# Editing a minibinder against a HopJ effector protein

The target is a HopJ type III effector protein from Mucilaginibacter, or possibly one domain of it: MEEQLRGLITGLKENSVTFNDVIDFIQTRYWHQPTAFKNGEAYNEATQNQGSAKVFAFARLNNLTAEDTLYLFAEHYLSVLENPNAADHQNIRQFIAHGWPGVVFEGEALMVK

The starting binder is a 64-residue minibinder: MNIDKEKVLELIREYLRAQFPGDEEAAEAKFEEHRGKFEEVFARIKNAEDEEDAAERIMDYAFI

Predicted complex (target, then binder):
Amino acid sequence: MEEQLRGLITGLKENSVTFNDVIDFIQTRYWHQPTAFKNGEAYNEATQNQGSAKVFAFARLNNLTAEDTLYLFAEHYLSVLENPNAADHQNIRQFIAHGWPGVVFEGEALMVK
Amino acid sequence: MNIDKEKVLELIREYLRAQFPGDEEAAEAKFEEHRGKFEEVFARIKNAEDEEDAAERIMDYAFI
């Protein structure tokens, strides 16, 4: 795992890194293309939830565990953990329930710069 | 570069219209439901290259 990525994940687990920092990290390395994807029971059109598309595509390209992938959602993941009965952030909740087997992209969401 | 907040918000409206093709009332309702969040995130963005980048980051944050 790249040293900078390891540092990012460490900061996420220490609650010192924000979701915007994660998106910045991804966007300095990849071009994004709107892409539809399935995640557990949720289906995301190319016009929807592309922040989740970026996180999942990035994590898959870098062979992250399900746990480390969840931490890439930063404060959104913490919100899900604090509110287990809420209905928001469905892509996080679906990934908790179904993990990587539930994630299927219809194309390539990220292309290396 | 100065990022124009009103241009960013209009781009977000365009993104939401694409989610509700043929239903501008639903798109506007969703925009108004989340307007406060969009403005809050806009105030915190520091590294956006232009209005399109800023709008995309707000959309990335607001809808997961």
């Amino acid at each position: 795992m790249e040293e900078q990525l390891r540092g990012l994940i460490t900061g996420l687990k220490e609650n010192s890194v924000t979701f915007n920092d994660v998106i910045d990290f991804i966007q300095t390395r990849y071009w994004h293309q709107p892409t539809a994807f399935k995640n557990g029971e949720a289906y995301n059109e190319a016009t929807q939830n592309q922040g989740s598309a970026k996180v999942f595509a990035f994590a898959r390209l870098n062979n992250l565990t399900a746990e480390d992938t969840l931490y890439l959602f930063a404060e959104h993941y913490l919100s899900v953990l604090e509110n287990p009965n809420a209905a928001d952030h469905q892509n996080i909740r679906q990934f908790i329930a179904h993990g990587w087997p539930g994630v299927v992209f219809e194309g390539e969401a990220l292309m290396v710069k | 570069m100065n990022i124009d907040k009103e241009k960013v918000l209009e781009l977000i409206r365009e993104y939401l219209r694409a989610q509700f093709p043929g239903d501008e009332e639903a798109a506007e309702a969703k925009f108004e439901e989340h307007r406060g969040k969009f403005e809050e995130v806009f105030a915190r963005i520091k590294n956006a290259e232009d209005e399109e980048d800023a709008a995309e980051r707000i959309m990335d944050y607001a809808f997961i």

The site on the target combines a largely nonpolar patch around Phe19, Ile23 and His76 with the charged residues Asp24, Lys54 and Glu75. The binder meets it mainly through helix 3, where Glu56 and Asp60 pair with target Lys54, Arg57 pairs with target Asp24, and Tyr61 lies against target Phe19. The binder's last residue, Ile64, also reaches Phe19, while its Gln19, on helix 1, meets a target loop at Thr47 and Gln48.

All structures and binding effects here come from computation rather than experiment. Each trial edits the best design so far, called the template.

Trial 1. Changing Asp53 to Glu, Glu56 to Asp, Asp60 to Glu and Ile64 to Arg makes the predicted interaction much weaker. In the template, these acidic residues of helix 3 bond with target Gln27, His32, Gly51 and Lys54, and Ile64 sits against the nonpolar patch. The variant cannot be placed reliably on the target, and no single edit can be blamed.

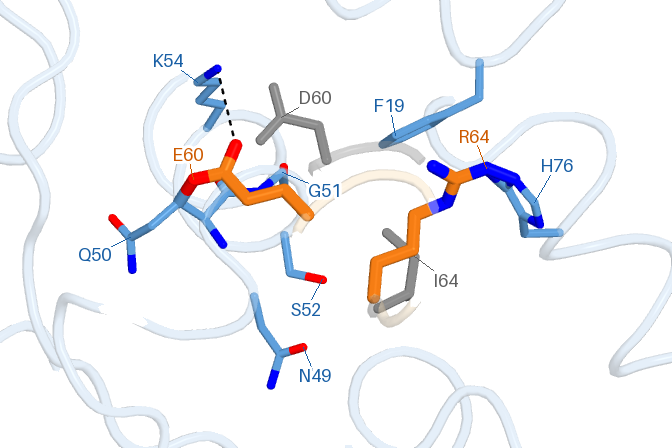
Ile64 to Arg and Asp60 to Glu near target Phe19, Gly51 and Lys54, with old side chains gray, new ones orange and target residues blue. In every panel, a dashed line is a polar contact in that particular model; only those that persist from model to model count as bonds in the text.

Trial 2. Here is the prediction for Glu56 to Gly: binding is down. Glu56 makes a hydrogen bond to target His32 and a salt bridge to Lys54, while glycine holds no lasting contact. Those lost bonds probably explain the drop, and glycine may also loosen helix 3.

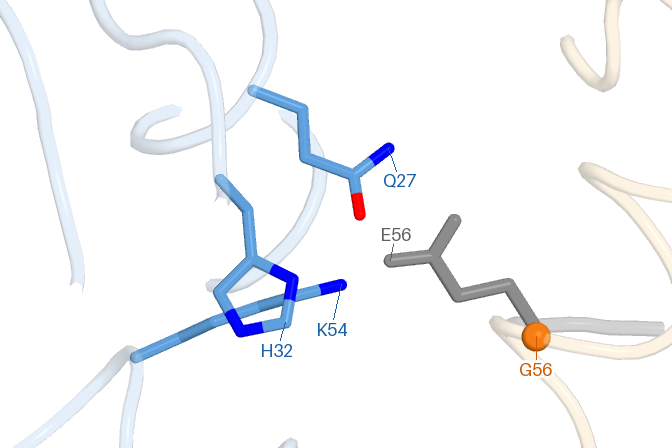
Glu56 to Gly, with target Gln27, His32 and Lys54.

Trial 3. With Asp60 to Glu alone, computed affinity falls sharply. Aspartate fits against target Gly51 and Lys54, hydrogen bonding to the glycine's backbone and pairing with the lysine's charge. Glutamate leaves no dependable binding geometry. It has the same charge but is one carbon longer, which suggests that reach matters here.

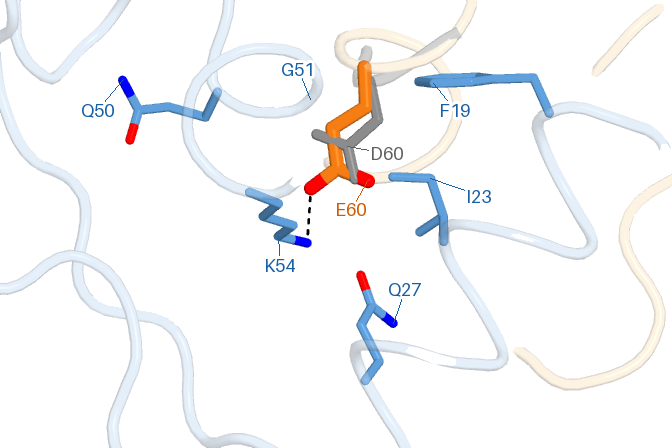
Asp60 to Glu, with target Ile23, Gly51 and Lys54.

Trial 4. The Ala62 to Val variant should bind more tightly than the template. Neither side chain at this helix 3 position keeps contact with the target, so the contacts do not explain the gain. Val62 joins the template.

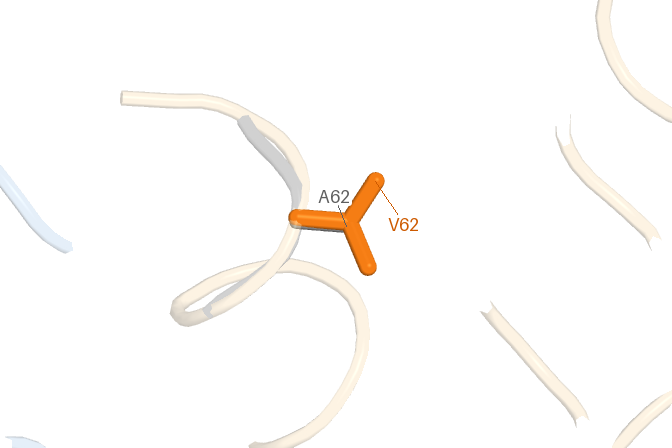
Ala62 to Val, with no target residue near enough to draw.

Trial 5. Relative to the template, Asp60 to Tyr greatly weakens the modelled interaction. No trustworthy bound arrangement emerges. A bulky, neutral ring cannot replace the salt bridge to target Lys54, and it may not fit beside Gly51.

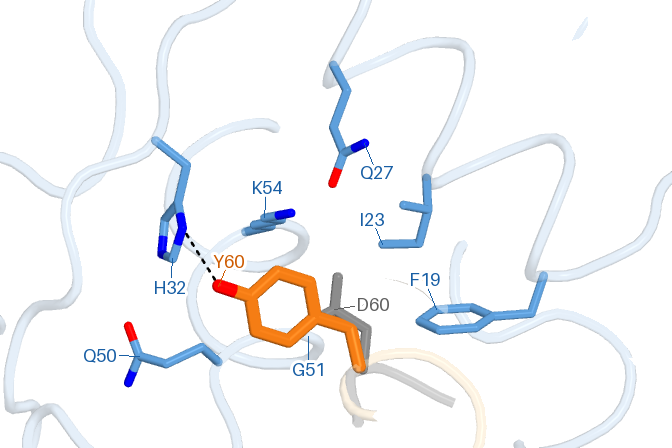
Asp60 to Tyr, with target Gln50, Gly51 and Lys54.

Trial 6. For Ile64 to Ala, the call is that predicted binding is up. At the binder's tip, isoleucine touches target Phe19, Gly51, Phe73, His76 and Ile92. Alanine keeps Phe19 and His76 and adds a hydrogen bond from its backbone to target His89. The smaller side chain may let the chain end settle more comfortably, even though it touches less. Ala64 is carried forward.

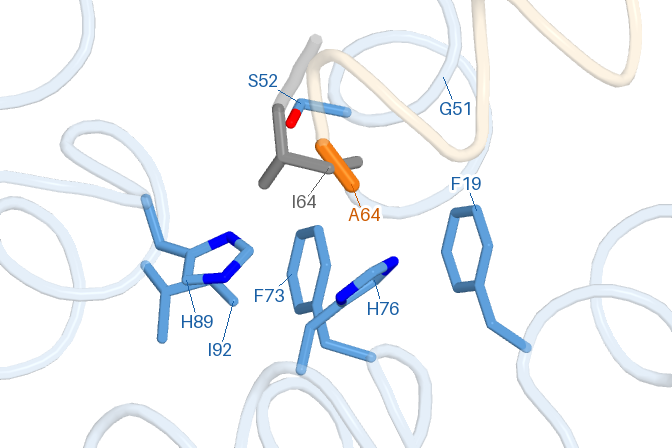
Ile64 to Ala, with target Phe19, Phe73, His76 and His89.

Trial 7. The Phe63 to Gly variant's predicted affinity decreases steeply. Phe63 only grazes target Asn49, and glycine grazes Asn49 and Ser52, so the contacts do not account for the loss. One possibility is that flexible glycine unsettles the end of helix 3.

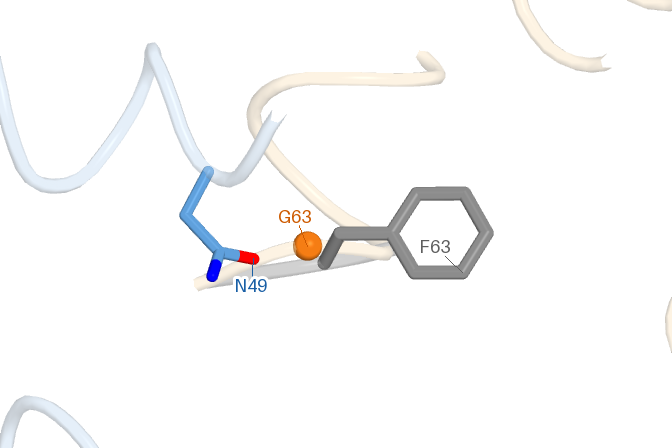
Phe63 to Gly, with target Asn49.

Trial 8. A variant with Asn47 to Asp, Asp60 to Ser, Tyr61 to Lys and Ala64 to Leu is expected to bind far less tightly. Ser60 hydrogen bonds to target Lys54 but loses the salt bridge and the Gly51 bond. Lys61 leaves tyrosine's place by target Phe19, Glu75 and His76 for Asn20, Ile23 and a salt bridge with Asp24. Leu64 touches more of the target, and the binder's loop position 47 loses a faint contact with Asp24. The new contacts apparently fail to make up for the old, though the edits' effects cannot be separated.

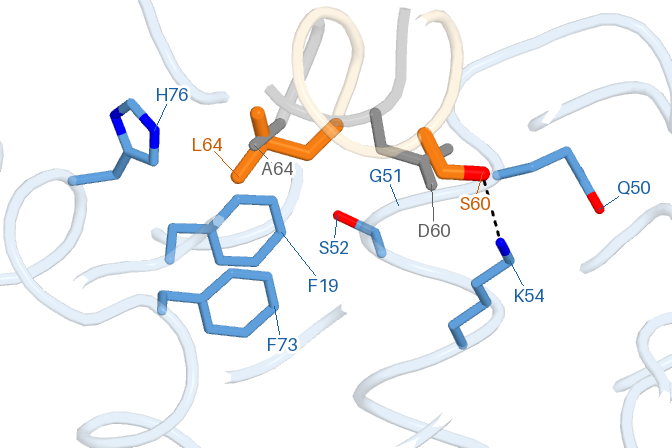
Ala64 to Leu and Asp60 to Ser, with target Phe19, Gly51, Lys54 and His76.

Trial 9. Together, Gln19 to Glu, Arg44 to Lys, Ile45 to Leu and Arg57 to Lys make the predicted interaction stronger. Glu19 stays against the target loop, with its hydrogen bond moving from the Thr47 backbone to Gln48. Lys57 preserves the salt bridge to target Asp24. Leu45, in a binder loop, brushes target Asn20, while position 44 on helix 2 still has no lasting contact. The binder's Asp60 also gains contact with target Ile23. No edit can take sole credit, and all four enter the template.

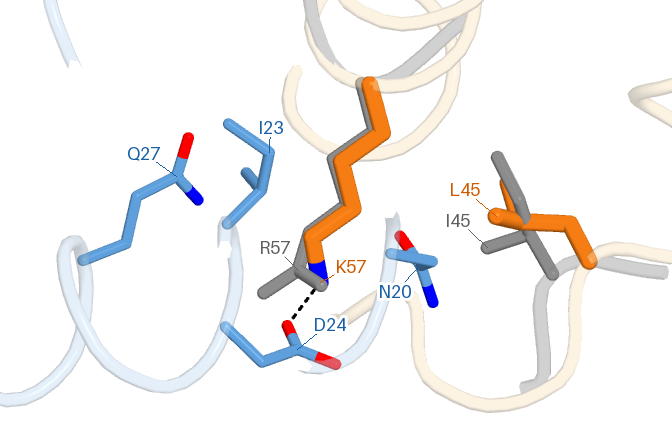
Arg57 to Lys and Ile45 to Leu, with target Asn20, Ile23 and Asp24.

Trial 10. The forecast for Lys5 to Arg, Lys44 to Arg, Asp60 to Ile and Ala64 to Ile is that binding is far down. The variant's position on the target is uncertain. Binder positions 5 and 44 lie outside the template's interface, so suspicion falls on Ile60, which cannot pair with target Lys54, and Ile64, which reverses an earlier gain.

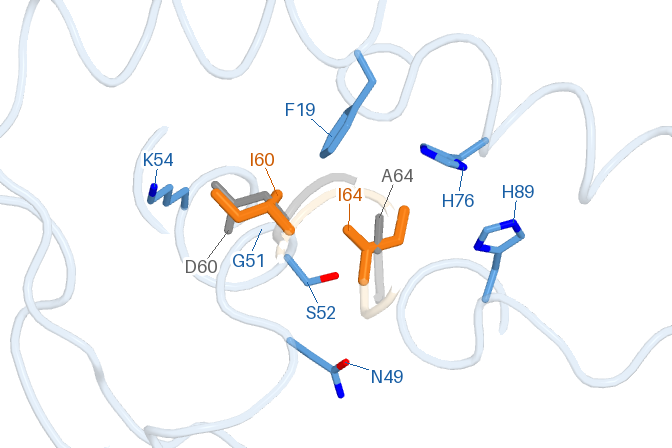
Ala64 to Ile and Asp60 to Ile, with target Phe19, Lys54 and His89.

Trial 11. With Ala18 to Gly, Glu19 to Ala, Leu45 to Tyr and Glu56 to Leu, modelled affinity drops a long way. Ala19 loses the hydrogen bond to target Gln48, and Leu56 loses the salt bridge to target Lys54. Gly18 still skims target Thr47, and Tyr45 rests against target Asn20. Unedited residues change too: Asp60 no longer nestles against target Ile23 and Lys54, and Tyr61 loses its bond to target Glu75. The outer contacts may help keep the central ones seated.

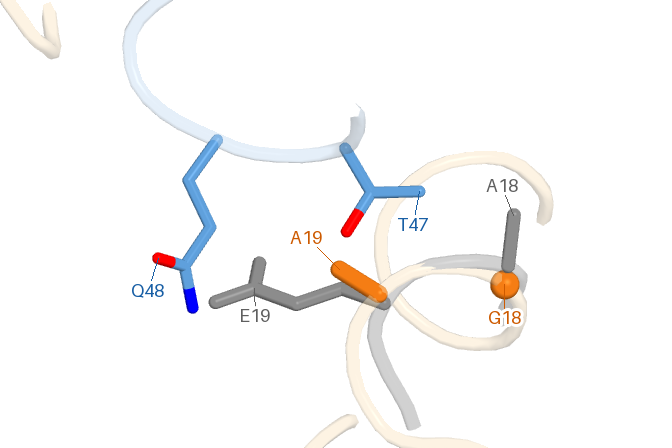
Glu19 to Ala and Ala18 to Gly, with target Thr47 and Gln48.

Trial 12. Combining Ala18 to Leu, Glu19 to Lys, Lys57 to Leu and Asp60 to Glu is expected to give much looser binding. No reliable complex emerges. Glu60 was already damaging alone, and Leu57 removes the charge that pairs with target Asp24. The effect of the helix 1 edits is unknown.

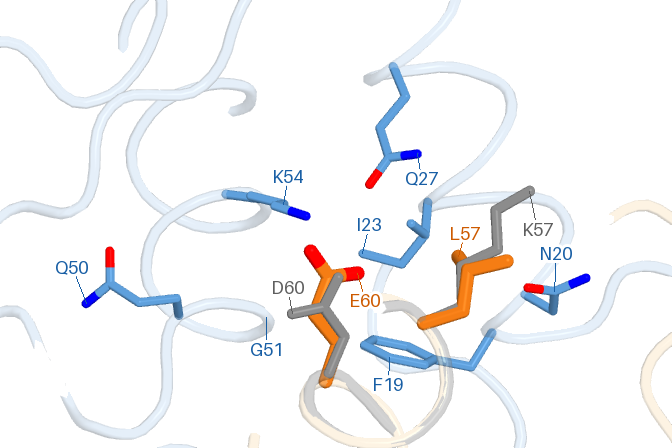
Asp60 to Glu and Lys57 to Leu, overlaid on the template's pose, with target Asn20, Ile23, Gly51 and Lys54.

Trial 13. On its own, Asp60 to Ser makes the computed interaction much weaker. Serine still touches target Ile23 and Lys54, but a hydrogen bond replaces the salt bridge, and its position no longer bonds to Gly51. The binder's tail also rearranges: the Phe63 backbone bonds to target Gly51, and Ala64 trades target His76 and His89 for Ser52. Being small and polar seems insufficient at position 60.

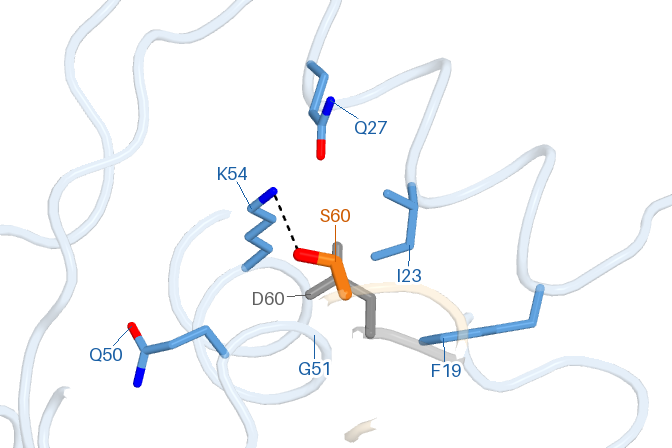
Asp60 to Ser, with target Ile23, Gly51 and Lys54.

Trial 14. Here is the prediction for Glu19 to Ser: binding is down. Serine hydrogen bonds to the backbone of target Thr47, but gives up glutamate's bond to Gln48 and its snug fit against both residues. A longer side chain probably covers this loop better.

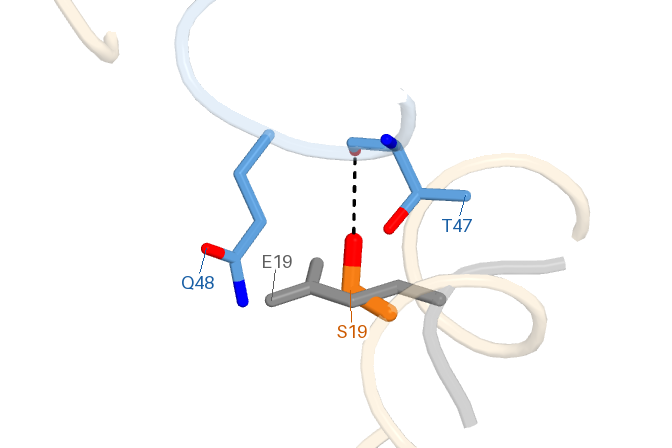
Glu19 to Ser, with target Thr47 and Gln48.

Trial 15. The Asn47 to Asp variant's predicted affinity is roughly maintained. This loop residue has only a glancing contact with target Asp24, so losing it seems to cost little. The template keeps Asn47.

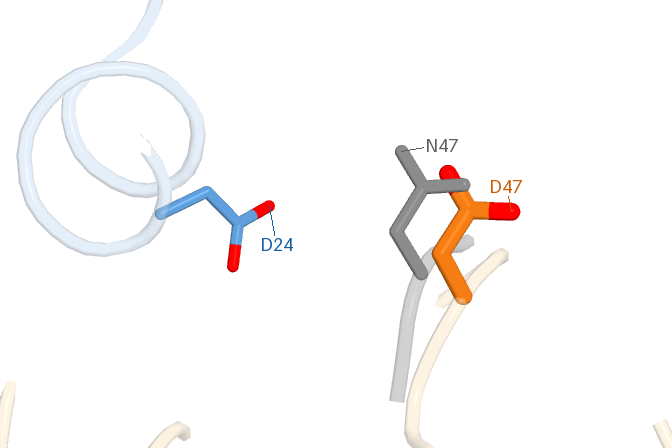
Asn47 to Asp, with target Asp24.

Trial 16. A variant carrying Glu19 to Asn, Asp53 to Glu, Tyr61 to Gln and Ala64 to Leu is predicted to bind far less tightly. Asn19 engages target Thr47 but not Gln48, and Glu53 loses the bond to target Gln27. Gln61 keeps target Phe19 but lets go of Glu75 and His76. Leu64 spreads over more of the target without rescuing the combination.

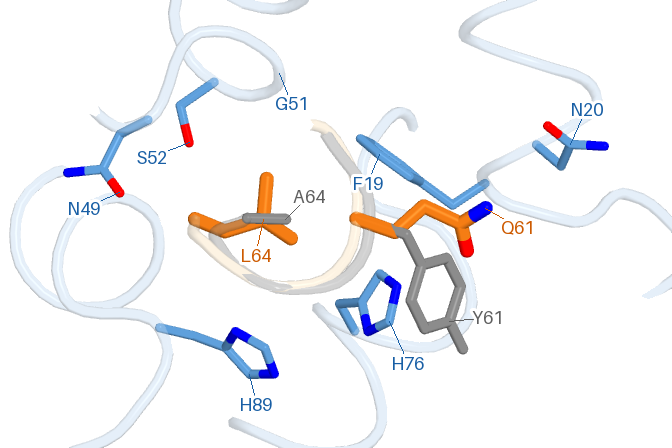
Ala64 to Leu and Tyr61 to Gln, with target Phe19, Gly51, His76 and His89.

Trial 17. Relative to the template, Tyr61 to Met makes the modelled interaction much weaker. Methionine touches target Phe19 and Asn20 and retains the backbone hydrogen bond to His76. However, it loses tyrosine's close fit against target Glu75 and His76, along with the Glu75 hydrogen bond. The site appears to reward the ring, its hydroxyl or both.

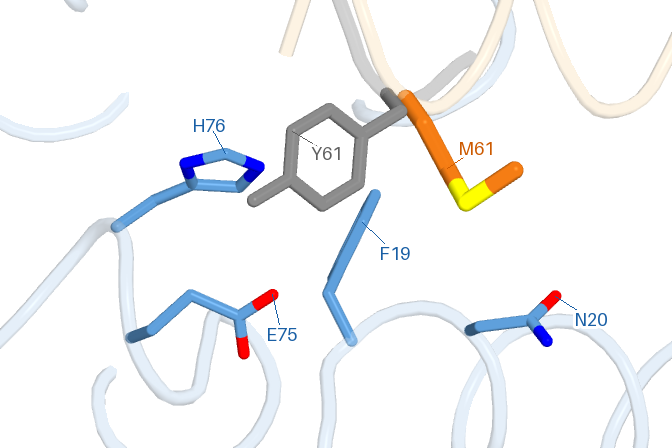
Tyr61 to Met, with target Phe19, Asn20, Glu75 and His76.

The best design overall is the template from trial 9, which carries Gln19 to Glu, Arg44 to Lys, Ile45 to Leu, Arg57 to Lys, Ala62 to Val and Ile64 to Ala. It is predicted to bind far better than the start, and its interface is modelled with confidence.

Its sequence is: MNIDKEKVLELIREYLRAEFPGDEEAAEAKFEEHRGKFEEVFAKLKNAEDEEDAAEKIMDYVFA

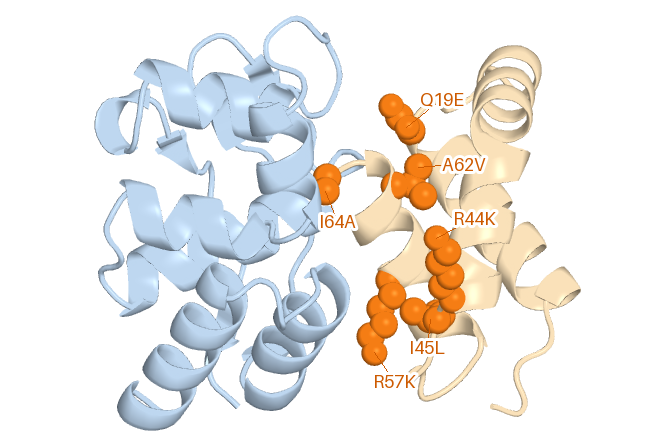
The final complex, with the target pale blue, the binder pale orange and side chains that differ from the start as orange spheres.

Against this target, the predictions favor a binder built around Asp60 and Tyr61. Position 60 calls for a short acid that reaches both the backbone of target Gly51 and the charge of Lys54. Position 61 suits an aromatic ring that lies against target Phe19 and His76 and offers a hydroxyl to Glu75.

Around them, the favored design uses Glu56 as another partner for target Lys54, a positive side chain at 57 for target Asp24, Asp53 for target Gln27, and a long polar residue at 19 for the target's Thr47 and Gln48. Binder positions 53 and 57 change only alongside others, so their preferences are less certain. At the chain end, the predictions favor Val62 and Phe63, despite their having little or no target contact, followed by a small Ala64. They argue against replacing Asp60, even with glutamate, against removing the ring at 61, and against glycine at 56 or 63.